# Fitting a minibinder to a putative transcriptional regulator

The binder covers a surface formed by two target helices and the loop between them, where leucine, isoleucine and alanine side chains lie among polar and acidic neighbours. The target is a putative transcriptional regulator from Desulfitobacteriaceae, possibly a single domain of it.

Target sequence: MLIEIDMHSSIPIYKQLKTAIVSGILSGELHEGDNLPSIRQLASDLGINLHTVRKVYEMLCDEGYIKIHRSKGAEICSPPKLNKEDLSVFEKLLLPIVIELRARDIGEERFAALMKDLWEKSIEGGNHHE

Starting binder, 87 residues: MMSRRAFLAVLRFLLNDPNIPPEAKEQIARIYERQRALMEELGIELEPDEEDEATAERFYERWRRRDPSYILKILRLMERLHRLAAQ

Here is the predicted structure of the unmutated complex.
């Protein structure tokens, strides 16, 4: 009876939705110049709280993935270029994960293999070739 | 957000809808198979209960009247959400 409770404690829905949209951009399913649905339409179609979708759209806009237009909503932009400050933020997010993996004795070779696997999964847009 | 079982049921409803173009059904069928495979990998029962079925019917009735290209975008996004949650 443990699995369903633990499943809900994983990654917050807004982070999942943001990652799903960014993944769609990476895979080419969402093109530069395409419009995302309105906040209300997407919330309705996904069955997700309106506030959650609004939060994700604001984050994507702040990060340069979309532009928000007055009349309709969000237009997909070119992916932002990675600068040194951006990379430092990602390093801080990853460090706690790496510490836990090392504490569980992952070892460098298995860690490198994990990173390669994740890299390949990200390019596939969630459809993995294994 | 609808459950994985409800989502699988919506996909089945769309595949059985005669007004959905064959090209869209090919894409929907691929999403269906990937979703089914994920649920089997996670040990999740495929058959919906009454609540999941009712949810699936509500979303199906709304989606089936929309442009097929829009439907596919929403379905792919939902699939990604379920896969990300699986970690």
């Amino acid at each position: 009876m443990l699995i369903e409770i633990d499943m809900h404690s994983s990654i917050p829905i807004y982070k999942q939705l943001k990652t799903a949209i960014v993944s769609g951009i990476l895979s080419g399913e969402l093109h530069e110049g395409d419009n995302l649905p309105s906040i209300r339409q997407l919330a309705s179609d996904l069955g997700i709280n309106l506030h959650t979708v609004r939060k994700v759209y604001e984050m994507l806009c702040d990060e340069g993935y979309i532009k928000i237009h007055r009349s309709k909503g969000a237009e997909i932009c070119s992916p932002p270029k990675l600068n040194k400050e951006d990379l430092s933020v990602f390093e801080k997010l990853l460090l706690p994960i790496v510490i836990e993996l090392r504490a569980r004795d992952i070892g460098e070779e298995r860690f490198a293999a994990l990173m390669k696997d994740l890299w390949e999964k990200s390019i596939e847009g969630g459809n993995h070739h294994e | 957000m609808m459950s994985r079982r409800a989502f699988l049921a919506v996909l089945r409803f769309l595949l059985n809808d005669p007004n959905i173009p064959p090209e869209a059904k090919e894409q929907i069928a691929r999403i269906y198979e990937r979703q089914r495979a994920l649920m089997e990998e996670l040990g999740i029962e495929l058959e919906p209960d009454e609540e999941d079925e009712a949810t699936a019917e509500r979303f199906y009735e709304r989606w089936r009247r929309r442009d097929p290209s829009y439907i596919l975008k929403i379905l792919r996004l939902m699939e990604r959400l379920h896969r990300l949650a699986a970690q």

The binder's fourth helix supplies most of the starting interface, while its third helix lies beside target Ser44 and Asp45. Every mutation is made in the binder and judged against the template, meaning the best design so far. All structures and binding outcomes here are computer predictions, not measurements.

## Trial 1

Should the Ile74Val variant bind the target worse than the template?

Result: No, it is predicted to bind about the same. The shorter valine in helix 4 still touches target Asp45, although the pose shifts and binder Leu77 loses contact with target Leu17 and Leu46. The template stays.

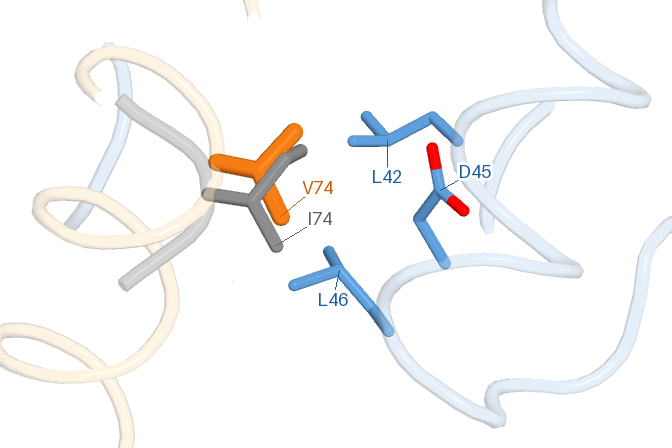
Ile74Val, with the old side chain in gray, the new one in orange, and target Leu42, Asp45 and Leu46 in blue. Each close-up shows one of several predicted models, with close polar atoms joined by dashes; the text goes by what most predictions agree on, which may be fewer bonds.

## Trial 2

What is the verdict on Arg62Lys: tighter, looser or the same binding?

Result: The same, as modelled. Arginine in helix 3 hydrogen-bonds to target Ser44 and forms a salt bridge with target Asp45. Lysine loses the bridge but bonds to the serine's backbone as well as its side chain, which may compensate. Arginine is retained.

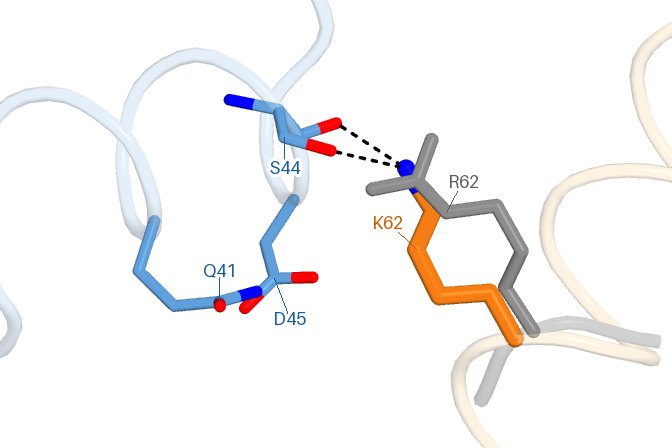
Arg62Lys beside target Gln41, Ser44 and Asp45.

## Trial 3

Does Phe59Glu improve binding, or is it a liability?

Result: Neither; it is predicted to be neutral. Phenylalanine in helix 3 rests against target Asp45, whereas glutamate finds no lasting partner, and binder Trp63 also leaves that aspartate. These aromatic contacts seem dispensable here. The template is unchanged.

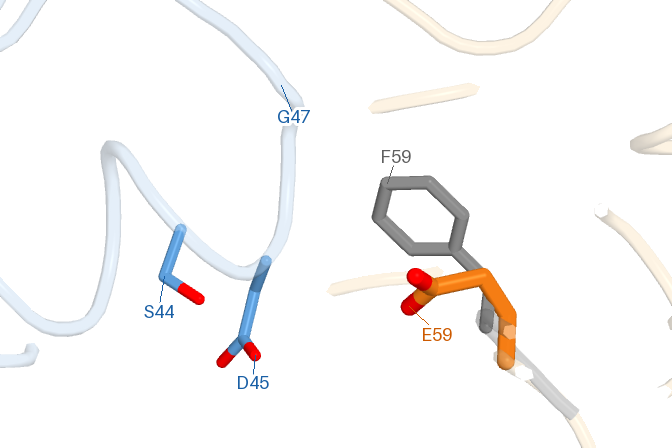
Phe59Glu near target Ser44, Asp45 and Gly47.

## Trial 4

Is the binder improved by Arg83Thr?

Result: It appears not; predicted binding hardly changes. Although this position belongs to helix 4, neither arginine nor threonine steadily touches the target, which probably explains the indifference. The mutation is not kept.

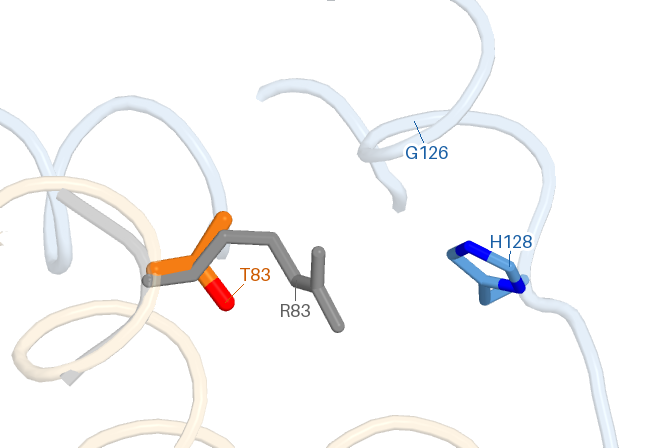
Arg83Thr with target Gly126 and His128.

## Trial 5

Does Lys73Ile compromise recognition of the target?

Result: No, predicted recognition improves greatly. Lysine in helix 4 only grazes target Asp34, while isoleucine settles against target Leu30 and Pro37. A branched hydrocarbon plausibly covers this nonpolar part of the loop better than a flexible, charged side chain. Elsewhere, binder Arg34 gains a salt bridge to target Glu29, and binder Arg66 loses its bridge to target Asp45. This design becomes the template.

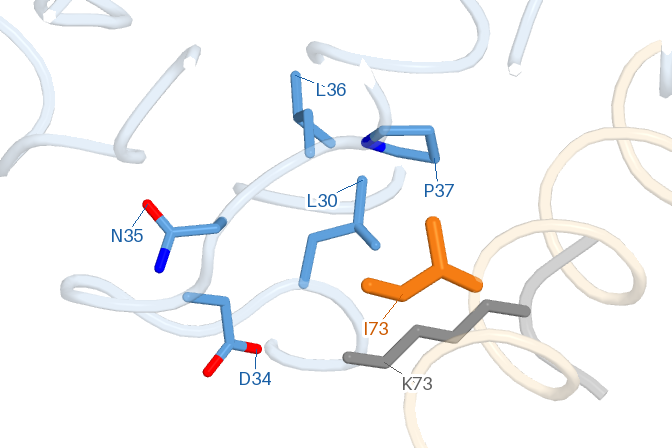
Lys73Ile among target Leu30, Asp34, Asn35, Leu36 and Pro37.

## Trial 6

Should the Ser69Arg variant bind worse than the template?

Result: Yes, it is expected to bind worse. Serine, early in helix 4, has no steady target partner. Arginine forms a salt bridge with target Asp34, and binder Arg66 regains target Asp45, while binder Tyr70 loses target Gln41. These contacts do not readily explain the decline. The template stays.

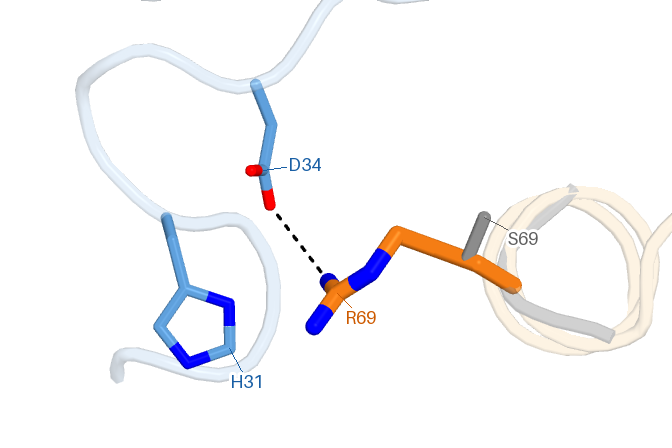
Ser69Arg beside target His31 and Asp34.

## Trial 7

Is binding tighter, looser or the same with Leu84Arg?

Result: Far looser, by prediction. Leucine, late in helix 4, lies across target Gln16, Thr19 and Ala20, and arginine keeps only the threonine. A long, charged side chain probably covers this helical surface poorly, so leucine is retained.

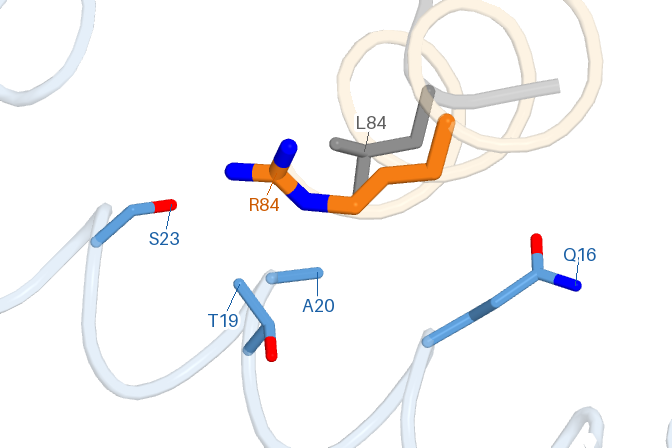
Leu84Arg with target Gln16, Thr19, Ala20 and Ser23.

## Trial 8

Does Arg34Ala + Ile74Gln + Leu81Ile improve binding, or is it a liability?

Result: It is a severe predicted liability and is dropped. In the template, binder Arg34 in helix 2 pairs with target Glu29, binder Ile74 touches target Asp45, and binder Leu81 in helix 4 nestles among target Gln16, Leu17, Ala20 and Leu46. The variant cannot be placed reliably on the target, so its contacts are unknown, and no single mutation can be blamed.

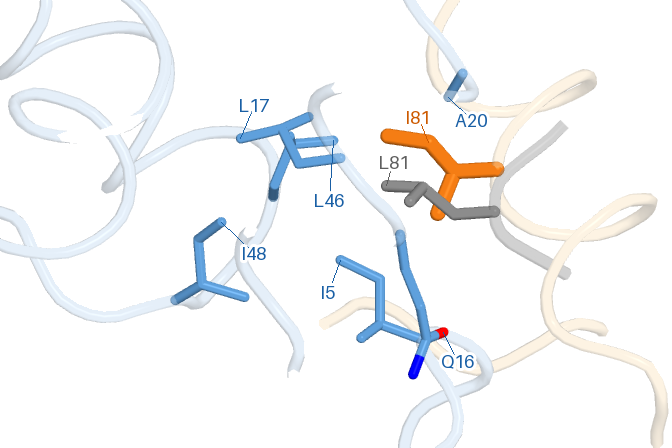
Leu81Ile with target Ile5, Gln16, Leu17, Ala20, Leu46 and Ile48.

## Trial 9

Is the binder improved by Leu81Ala?

Result: It appears not; predicted binding worsens sharply. Again the model finds no trustworthy arrangement of the complex. Alanine's methyl group presumably cannot fill the space that leucine occupies between target Leu17, Ala20 and Leu46. Tested alone, this mutation marks binder Leu81 as a likely anchor, and leucine stays.

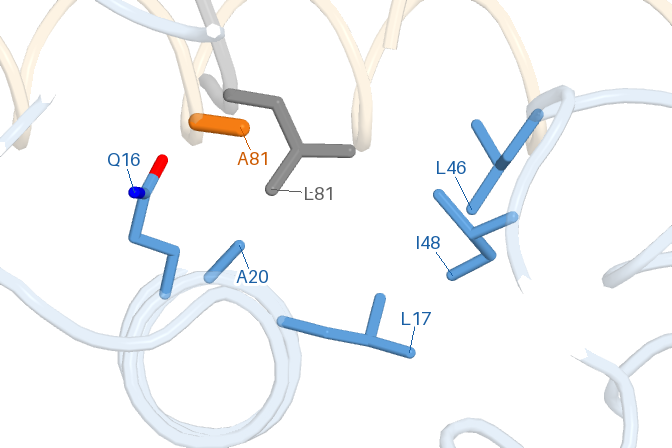
Leu81Ala with target Gln16, Leu17, Ala20, Leu46 and Ile48.

## Trial 10

Does Val10Ala + Phe59Tyr + Arg76Phe compromise recognition?

Result: No, computed recognition improves. Binder position 10, in helix 1, has no steady target contact either way, and position 59 keeps touching target Asp45. In helix 4, binder Arg76 touches target Glu29 and bonds to its backbone; phenylalanine gives up that bond and spreads over target Gly24, Glu29 and Leu30. Binder Arg80 meanwhile loses target Gly24 and Ser27. The ring's broader coverage is a plausible cause of the gain, but it is not tested alone. All three mutations enter the template.

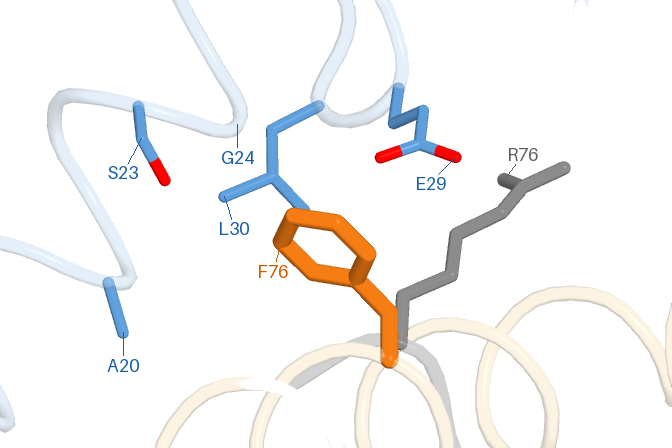
Arg76Phe with target Ala20, Ser23, Gly24, Glu29 and Leu30.

## Trial 11

Should the Leu84Lys variant bind worse than the template?

Result: Yes, worse in the model. Lysine surrenders leucine's contacts with target Gln16, Thr19 and Ala20 and finds no stable replacement. As with arginine, a flexible, charged side chain seems ill suited to this patch. The template stays.

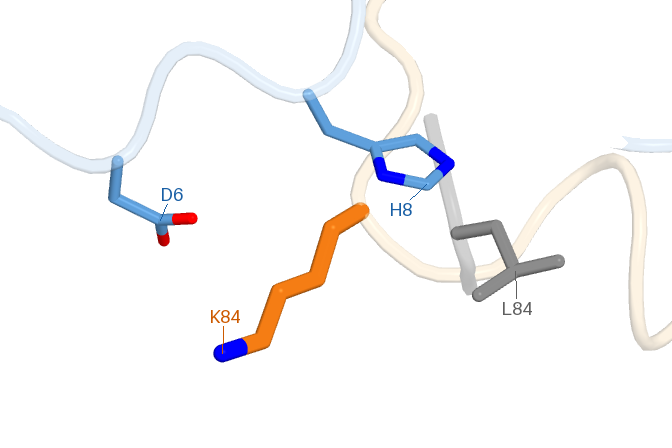
Leu84Lys with target Asp6 and His8, the old binder superimposed on the new pose.

## Trial 12

What is the verdict on Tyr70Gln: tighter, looser or the same?

Result: About the same, as computed. Tyrosine in helix 4 lies against target Pro37, Gln41 and Asp45 and hydrogen-bonds to the aspartate. Glutamine bonds instead to the backbone of target Asn35, while binder Arg62 and Trp63 lose their polar links to target Asp45. The new bond may offset some of these losses. Tyrosine is retained.

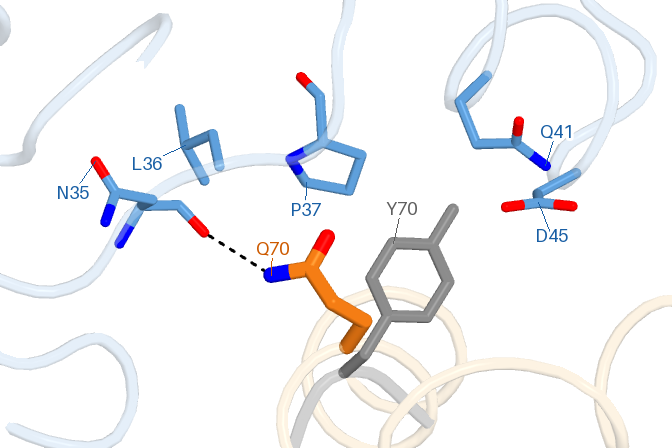
Tyr70Gln among target Asn35, Leu36, Pro37, Gln41 and Asp45.

## Trial 13

Does Leu84Phe improve binding, or is it a liability?

Result: It is a large liability in the prediction and is discarded. Phenylalanine holds none of leucine's contacts with target Gln16, Thr19 and Ala20. Binder Leu81 gains target Ala20 and Leu46, but the backbone bond between binder Met1 and target Gly47 disappears. Being nonpolar is apparently not enough at position 84; size and shape seem to matter too.

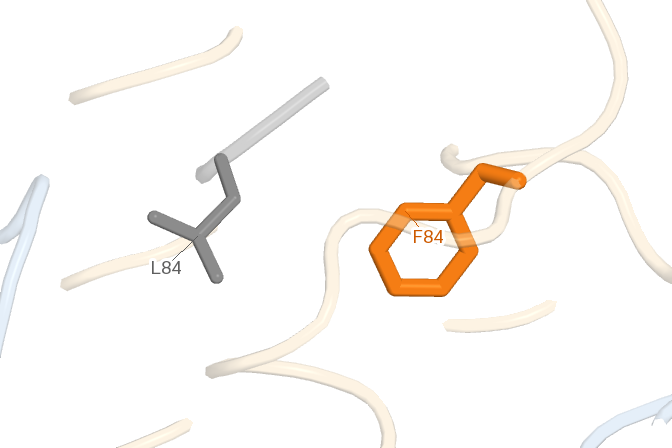
Leu84Phe, with the old binder superimposed on the new pose and no target residue near enough to draw.

## Trial 14

Is the binder improved by Arg80Leu?

Result: It appears not; modelled binding is far worse. Arginine in helix 4 leans on target Ala20, hydrogen-bonds to target Ser23 and forms a salt bridge with target Glu29. Leucine preserves only the alanine contact, suggesting that this site rewards a long side chain with a charged tip. Arginine stays.

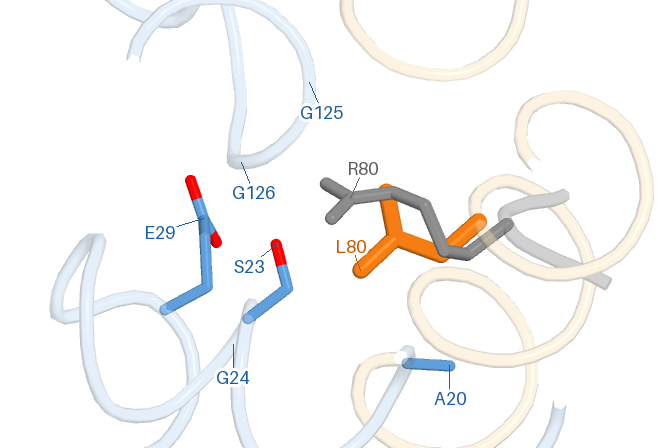
Arg80Leu with target Ala20, Ser23, Gly24, Glu29, Gly125 and Gly126.

## Trial 15

Does Gln27Ser + Ile73Ser + Ala85Ser compromise recognition?

Result: Yes, predicted recognition is badly compromised. Before and after, binder position 27 in helix 2 lacks a steady partner, and position 85 in helix 4 merely brushes target Gln16. Serine at 73 loses isoleucine's hold on target Leu30 and Pro37, and binder Phe76 also leaves that leucine. Uncovering this nonpolar patch is the likeliest explanation, though the mutations are not separated. None is kept.

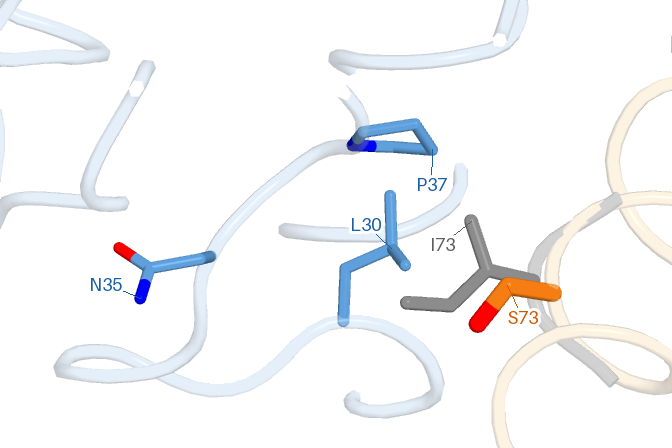
Ile73Ser near target Leu30, Asn35 and Pro37.

## Trial 16

Should the Gln27Thr variant bind worse than the template?

Result: No, expected binding is about the same. Neither side chain engages the target steadily. Binder Trp63 loses its hydrogen bond to target Asp45 at no evident cost, so that bond probably contributes little. The template is unchanged.

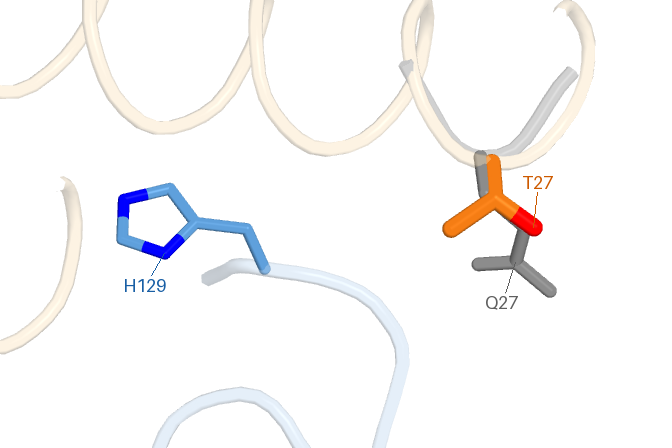
Gln27Thr with target His129.

## Trial 17

Is binding tighter, looser or the same with Arg34Lys + Tyr70Arg + Ile73Phe?

Result: Looser, the model predicts. Binder position 34 only skims the target with either residue. Arginine at 70 keeps target Pro37 but exchanges target Gln41 and Asp45 for a bond to the backbone of target Asn35. Phenylalanine at 73 adds target Leu36 to isoleucine's partners, while binder Phe76 loses target Leu30. The larger ring may crowd its neighbour, but the cause cannot be assigned to one mutation. The template stays.

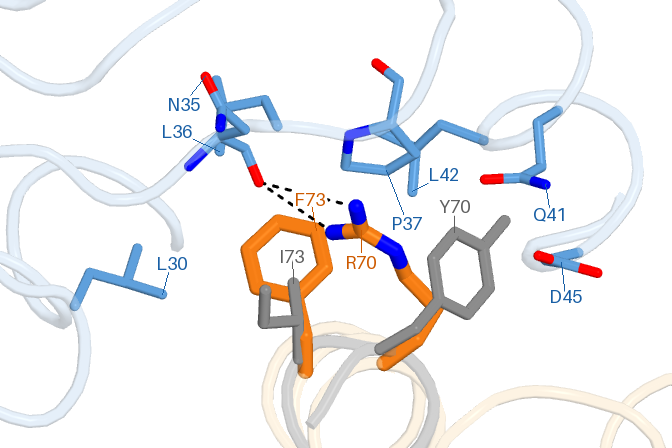
Tyr70Arg + Ile73Phe with target Leu30, Asn35, Leu36, Pro37, Gln41, Leu42 and Asp45.

## Trial 18

Does Tyr70Phe + Leu77Ile + Arg80His improve binding, or is it a liability?

Result: It is a major computed liability and is dropped. The pose shifts, and binder Phe70, lacking tyrosine's hydroxyl, loses the bond to target Asp45 and scarcely reaches the surface. At position 77 in helix 4, isoleucine keeps target Ile21 and Leu46 but loses target Ala20 and Leu42. Histidine at 80 retains target Ala20 without arginine's polar links. Altered branching and shorter reach could both contribute.

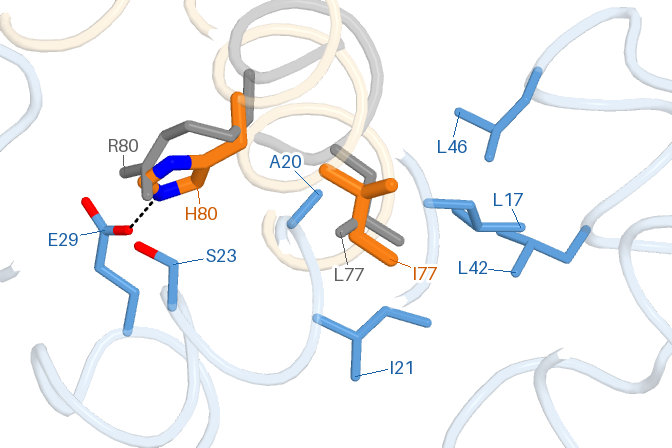
Leu77Ile + Arg80His with target Leu17, Ala20, Ile21, Ser23, Glu29, Leu42 and Leu46.

## Trial 19

Is the current template improved by Ser69Arg?

Result: It appears so; predicted binding is better, and the mutation is kept. Where serine has no steady partner, arginine forms a salt bridge with target Asp34 and hydrogen-bonds to target His31 and the backbone of target Glu29. Binder Ile73 loses target Pro37, and binder Phe76 loses target Leu30. In Trial 6 the same mutation makes only the salt bridge and fares worse than its template. The mutations adopted since, perhaps nearby Arg76Phe, may let arginine engage the loop more fully.

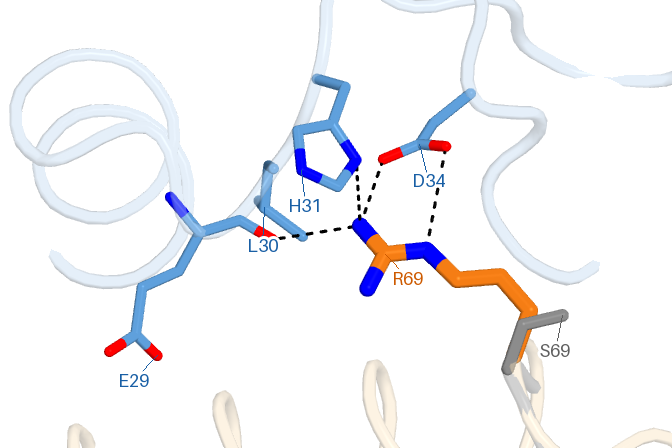
Ser69Arg with target Glu29, Leu30, His31 and Asp34.

## The resulting design

The best design overall comes from Trial 19. It carries Val10Ala + Phe59Tyr + Ser69Arg + Lys73Ile + Arg76Phe and is predicted to bind far better than the starting binder.

Final sequence: MMSRRAFLAALRFLLNDPNIPPEAKEQIARIYERQRALMEELGIELEPDEEDEATAERYYERWRRRDPRYILIILFLMERLHRLAAQ

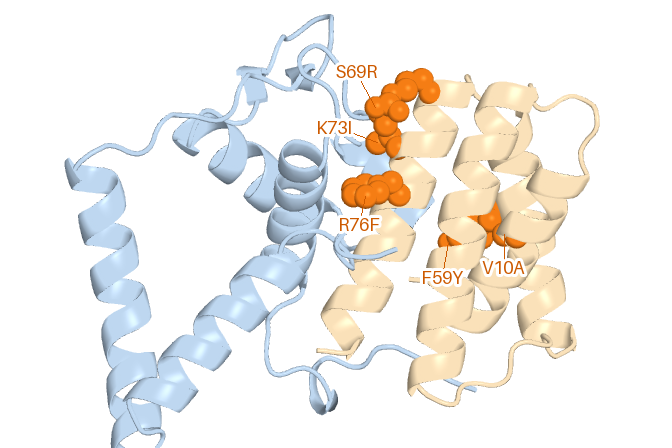
The whole final complex, with the target in pale blue, the binder in pale orange, and side chains that differ from the start as orange spheres.

## What this target wants from a binder

The predictions favor an interface carried by binder helix 4, with well-fitted aliphatic side chains: Leu81 against target Gln16 and Leu17, Leu84 across target Gln16, Thr19 and Ala20, and Ile73 on target Leu30. Binder Leu77, on target Ala20, Ile21 and Leu46, and binder Phe76, over target Gly24 and Glu29, extend this face, though their support comes only from combined mutations.

Beside that face, the predictions favor arginine at binder position 80, even though its partners vary and it finally rests on target Ala20 and Glu124. They also favor arginine at 69 when it can hydrogen-bond to the target loop as well as pair with target Asp34. Binder positions 27, 59, 62, 70, 74 and 83 each tolerate the single substitution tried.

The predictions argue against shrinking binder Leu81 to alanine, placing a positive charge or an aromatic ring at 84, replacing Arg80 with leucine, or putting a polar side chain at 73. They also caution that a new salt bridge does not ensure a gain, and that a mutation's value can change with the template.